Designing a nanobody against a YdhG-like protein

The target is a YdhG-like domain-containing protein from Alphaproteobacteria, possibly represented here by a single domain. Its site combines strands and loops, with hydrophobic side chains near the amino terminus and a charged stretch from later in the chain.

Target sequence: MVQSKAADVDTFLADADPARRPWLEKLRQMVRTNLPGHVEGMQWGMPVYSVDGKAIIAFASQKQYVSIYLTGVTIPPQHEEAWSKLDHGKGCVRFRKAEKIEFDLLAAILRDGVKA

Starting nanobody: EVQLQASGGGFVQPGGSLRLSCAASGYTGGLFAIGWFRQAPGKEREFVSAISTGSGSDTYYADSVKGRFTISRDNSKNTVYLQMNSLRAEDTATYYCAPVLGIHSDDYDALYAYWGQGTQVTVSS

Numbering runs sequentially along each chain, without an antibody scheme. All structures and binding outcomes here are computed, not measured.

The nanobody initially reaches the target mainly through its CDR1 and CDR3 loops. Each round mutates the best nanobody so far, called the parent, and is judged against it.

What happens with serine in place of Gly30 and tyrosine in place of Ile103? The design ranks lower, and the parent stays. In CDR1, Gly30 makes a backbone hydrogen bond to target Thr71, whereas serine only grazes target Trp44, Gly53, Lys54 and Ala55. In CDR3, tyrosine keeps isoleucine's packing and backbone bond with target Lys90. The lost bond may matter, but neither mutation is isolated.

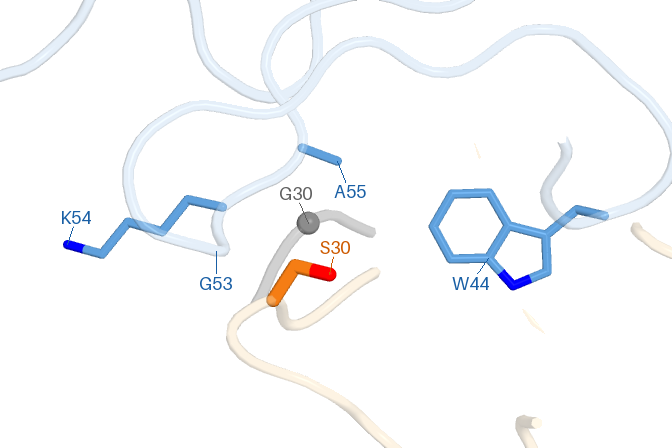
Serine in place of Gly30 near target Trp44, Lys54 and Ala55, with the old residue gray, the new orange and the target blue. Dashes in these pictures mark polar contacts in a single prediction; the description keeps to bonds found in a majority of the models.

How does serine in place of Gly30 fare with valine in place of Ala110? This pair underperforms in silico and is dropped. Serine keeps the bond to target Thr71, and CDR3 position 110 still just brushes target Met1. The pose shifts, however: nanobody Leu31 moves from target Trp44 to Ala55, Phe32 moves from target Lys90 to Trp44, and His104 loses its bond to the backbone of target Asp87.

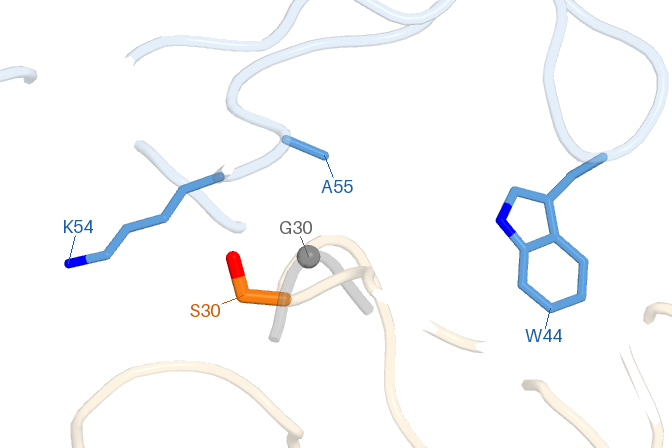
Serine in place of Gly30, with target Trp44, Lys54 and Ala55.

What about serine in place of Gly30 with glycine in place of Asp106? The design is expected to be a stronger binder and becomes the parent. Trading away the bond to target Thr71, serine rests on target Ala55 and hydrogen-bonds to its backbone. CDR3 position 106 has no lasting contact before or after. Since serine also appears in both unsuccessful pairs, glycine may help by letting the loop settle, though it is never tested alone.

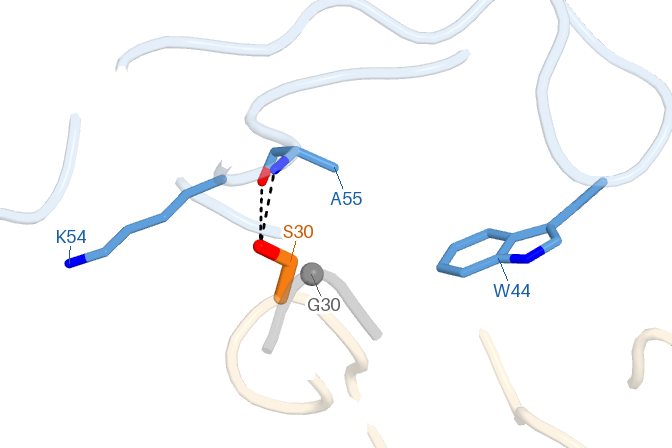
Serine in place of Gly30, beside target Trp44, Lys54 and Ala55.

What follows from aspartate in place of Leu101 and threonine in place of Asp109? The design ranks far lower, cannot be placed confidently on the target, and is discarded. In the parent's CDR3, Leu101 nestles against target Met1, Trp44, Met46 and Tyr69, while Asp109 hydrogen-bonds to target Tyr69 and forms a salt bridge with Arg94. Putting charge into a hydrophobic patch and removing it beside an arginine could both be costly.

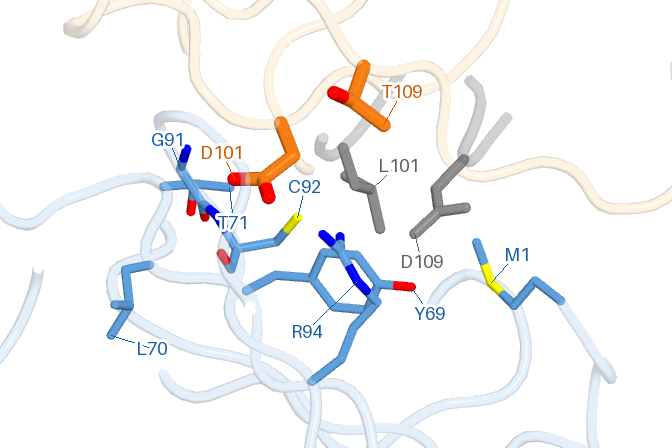
Aspartate in place of Leu101 and threonine in place of Asp109, with target Met1, Tyr69 and Arg94.

How do valine in place of His104 and isoleucine in place of Leu111 compare? They are expected to make a much weaker binder, so neither is kept. The parent's His104 hydrogen-bonds to target Asp87 and Arg94; valine fills space nearby but has no polar group to make those bonds. Isoleucine retains leucine's contact with target Trp44 but leaves Met1 and Gln3. Nanobody Asp109 also loses its salt bridge.

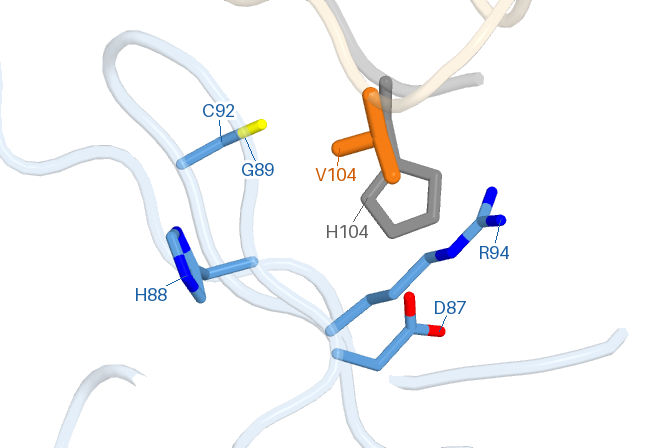
Valine in place of His104, with target Asp87, His88, Gly89, Cys92 and Arg94.

What comes of glutamate in place of Phe32 and phenylalanine in place of Tyr114? The pair underperforms badly in silico, leaving the parent unchanged. Glutamate in CDR1 lies against target Lys90, as the ring did, without forming a salt bridge. Phenylalanine at the end of CDR3 still touches target Trp44 but lacks the hydroxyl, and the bond to that residue's backbone disappears. Nanobody Asp58 gains a bridge to target Lys90, while His104 trades its bonds to target Arg94 and the Asp87 backbone for one to the Gly89 backbone.

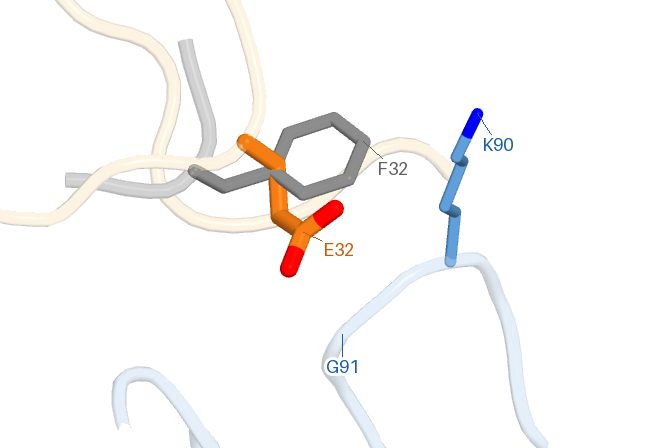
Glutamate in place of Phe32, with target Lys90 and Gly91.

What happens with tyrosine in place of Ile103 and phenylalanine in place of Tyr108? The design ranks higher, and both mutations are carried forward. Tyrosine keeps the backbone bond to target Lys90 and adds packing that this parent's isoleucine lacks, while framework Tyr60 gains a hydrogen bond to the same lysine. CDR3 position 108 makes no regular contact either way. A ring along the lysine's hydrocarbon stem is a plausible benefit, but tyrosine did not rescue the first round, so credit stays with the pair.

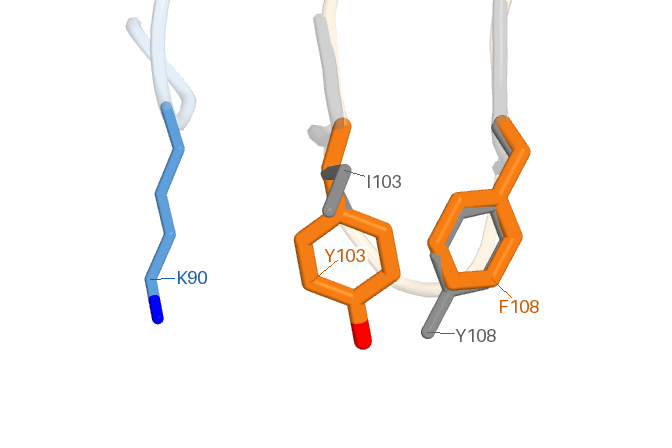
Tyrosine in place of Ile103 and phenylalanine in place of Tyr108, with target Lys90.

What about isoleucine in place of both Tyr103 and Leu111? A weaker binder is expected, and the parent stands. Position 103 keeps its backbone bond but stops packing against target Lys90, and position 111 again leaves target Met1. Nanobody Ala113 and Tyr114 lose hydrogen bonds to target Gln3 and Trp44, respectively. Isoleucine branches closer to the backbone than leucine, which may fit poorly at 111.

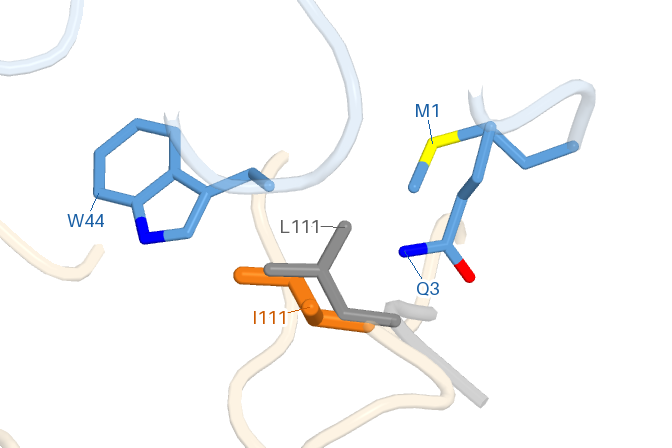
Isoleucine in place of Leu111, with target Met1, Gln3 and Trp44.

How does the nanobody take glutamate in place of Tyr27 and tryptophan in place of Asp109? It ranks much lower, and both are set aside. Tyr27 in CDR1 leans on target Lys54, but glutamate finds no stable partner despite its complementary charge. Tryptophan spreads over target Tyr65, Ser67, Tyr69, Cys92 and Arg94, without aspartate's hydrogen bond or salt bridge. Nanobody His104 and Asp107 also lose polar links to target Arg94. Extra surface seems a poor substitute for this network.

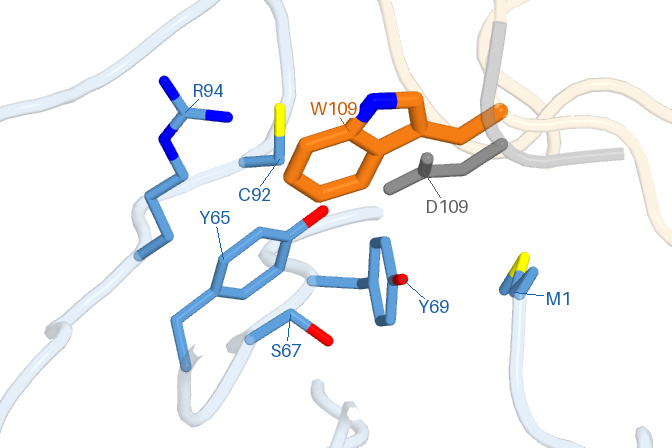
Tryptophan in place of Asp109, with target Tyr65, Tyr69, Cys92 and Arg94.

What do aspartate in place of Gly54 and valine in place of Ala110 do? The design ranks about level with the parent, which is retained. Nanobody position 54, in CDR2, has no persistent target contact as either residue. Valine, like alanine, only skims target Met1 and Gln3. Both positions appear peripheral.

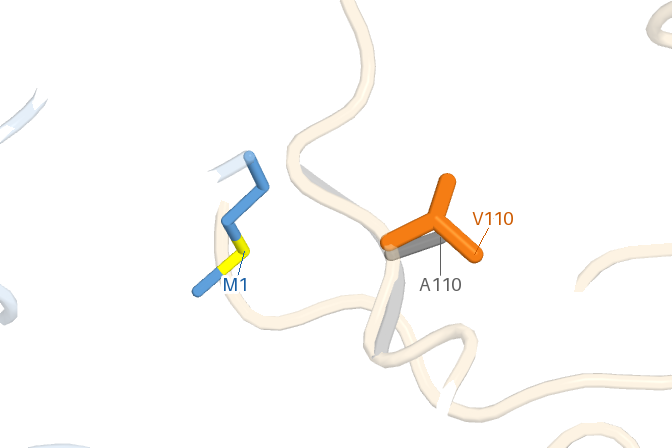
Valine in place of Ala110, with target Met1.

What results from tyrosine in place of Leu31 and lysine in place of His104? The design is expected to be a far weaker binder and is not adopted. Tyrosine gives up leucine's packing on target Trp44, and neighboring nanobody Tyr27 and Ser30 let go of target Lys54 and Ala55. Lysine forms a salt bridge with target Asp87 and bonds to the His88 backbone, but also brings positive charge beside Arg94. The new bridge apparently cannot offset the other changes.

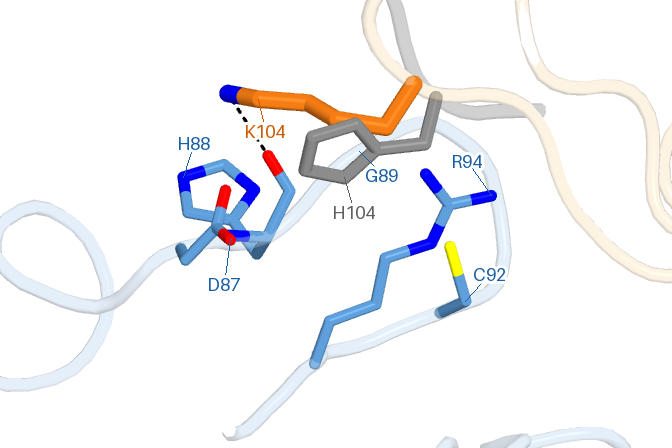
Lysine in place of His104, with target Asp87, His88, Gly89 and Arg94.

How about asparagine in place of Asp107 with valine in place of Ala110? Performance in silico is essentially unchanged, and the parent remains. Neutral asparagine loses the CDR3 salt bridge to target Arg94, valine stays at the fringe of target Met1, and nanobody His104 picks up contact with target Cys92. This bridge looks dispensable, perhaps because nanobody Asp109 still pairs with the arginine.

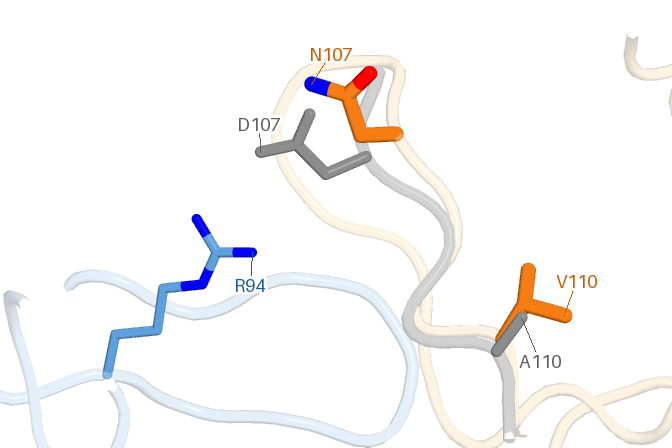
Asparagine in place of Asp107 and valine in place of Ala110, with target Arg94.

What happens with glutamate in place of Phe32 and histidine in place of Tyr112? The pair ranks lower and is left behind. Glutamate scarcely reaches target Lys90, where phenylalanine packs, while histidine preserves the CDR3 backbone bond to target Gln3. Nanobody Tyr27 and Ser30 lose packing, and Asp107 loses its bridge. Both designs with Glu32 fall short, hinting that this lysine is better met there by a ring than by a charge.

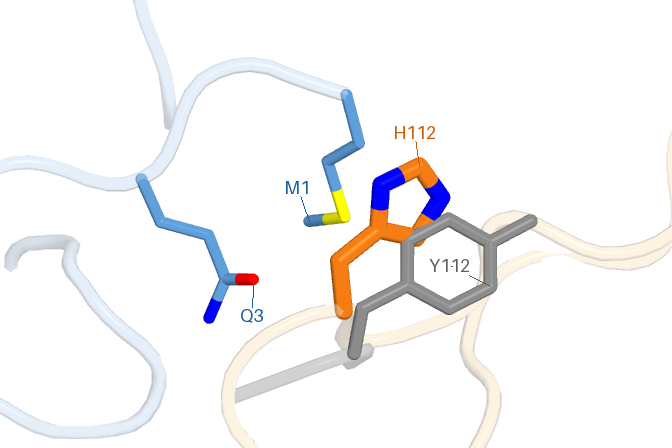
Histidine in place of Tyr112, with target Met1 and Gln3.

How does phenylalanine in place of both Leu101 and Tyr103 fare? It underperforms by a wide margin in silico, so the parent holds. Each new ring keeps its predecessor's partners: target Met1, Trp44, Met46 and Tyr69 at 101, and target Lys90 at 103. Elsewhere, nanobody Tyr60 and Tyr112 lose hydrogen bonds and Tyr27 loses its packing. Crowding at 101 is possible, but the contacts do not readily explain so large a drop.

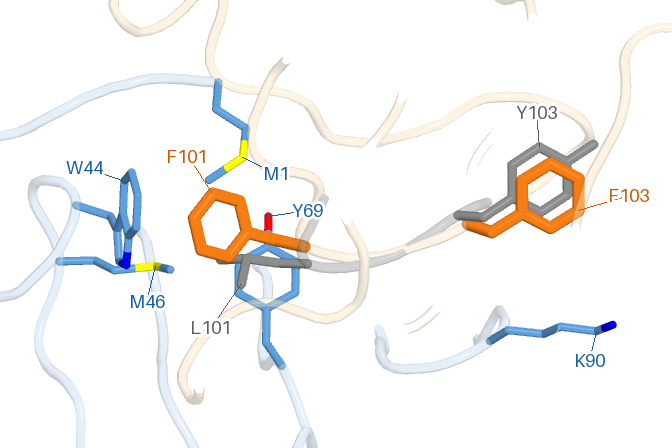
Phenylalanine in place of Leu101 and Tyr103, with target Met1, Trp44, Met46, Tyr69 and Lys90.

What about isoleucine in place of Asp109 and proline in place of Ala110? A much weaker binder is expected, with no reliable binding geometry, and the pair is dropped. Isoleucine cannot reproduce aspartate's polar bonds to target Tyr69 and Arg94. Alanine contributes little contact, but proline restricts the backbone and might distort CDR3.

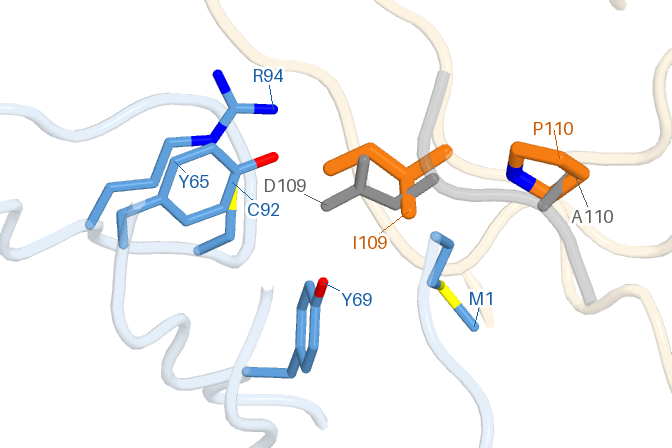
Isoleucine in place of Asp109 and proline in place of Ala110, with target Met1, Tyr69 and Arg94.

What comes of tyrosine in place of His104 and asparagine in place of Asp109? The design ranks far below the parent and is rejected. Tyrosine reaches the backbone of target Val93 but abandons histidine's bonds to Asp87 and Arg94. Asparagine still touches target Tyr69, with neither the hydrogen bond nor the bridge to Arg94. Although it resembles aspartate in shape, it lacks the charge this spot seems to need.

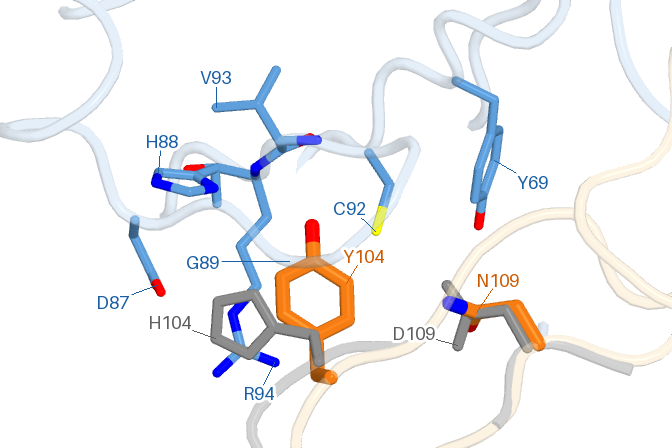
Tyrosine in place of His104 and asparagine in place of Asp109, with target Tyr69, Asp87, Val93 and Arg94.

How do tryptophan in place of Tyr27 and glutamate in place of His104 perform? They underperform sharply in silico, and neither is kept. Position 27 switches from target Lys54 to Trp44, and nanobody Ser30 loses its hold on target Ala55. Glutamate forms a salt bridge with target Arg94 but sits close to the negative Asp87. Histidine, able to donate and accept hydrogen bonds while neutral, may suit these opposite charges better than either glutamate or lysine.

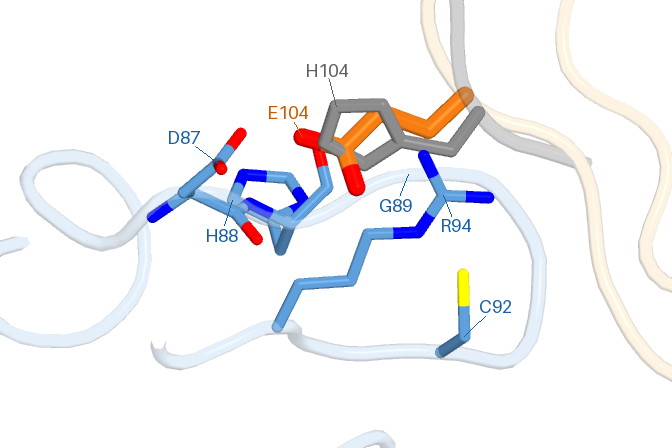
Glutamate in place of His104, with target Asp87, His88, Gly89 and Arg94.

The best design comes from the seventh round. It carries Ser30, Tyr103, Gly106 and Phe108, ranks higher than the starting nanobody, and has a confidently predicted interface.

Final nanobody: EVQLQASGGGFVQPGGSLRLSCAASGYTGSLFAIGWFRQAPGKEREFVSAISTGSGSDTYYADSVKGRFTISRDNSKNTVYLQMNSLRAEDTATYYCAPVLGYHSGDFDALYAYWGQGTQVTVSS

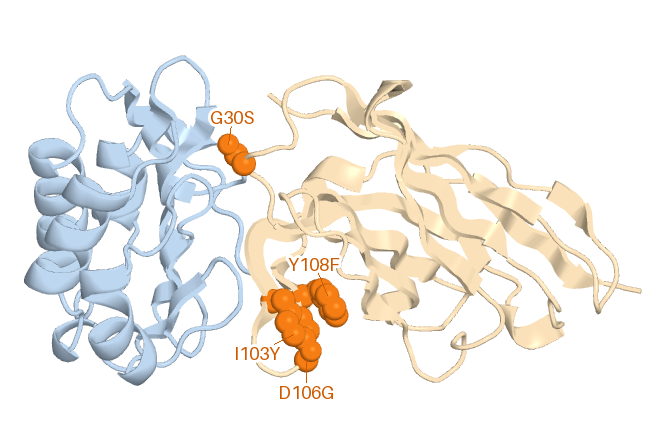
The final complex, with the target pale blue, the nanobody pale orange and side chains that differ from the start as orange spheres.

Because mutations come in pairs, individual preferences remain inferences. The predictions favor leucine at nanobody position 101 against target Met1, Trp44, Met46 and Tyr69, with Leu31, Leu111 and Tyr114 also covering that tryptophan. They favor a small acid at 109 for target Tyr69 and Arg94, and histidine at 104 between target Asp87 and Arg94. Target Lys90 is best met by the rings of nanobody Phe32 and Tyr103, a backbone bond from 103, and polar contacts from Asp58 and Tyr60. Nanobody Tyr27 and Ser30, the latter introduced with Gly106, hold the edge at target Lys54 and Ala55.

Nanobody positions 54, 107 and 110 appear to tolerate modest changes. The predictions argue against removing the charge at 109, replacing His104, putting an acid or a ring at 101, using isoleucine at 111, or exchanging the aromatic residues of CDR1 for glutamate merely because a target lysine is near.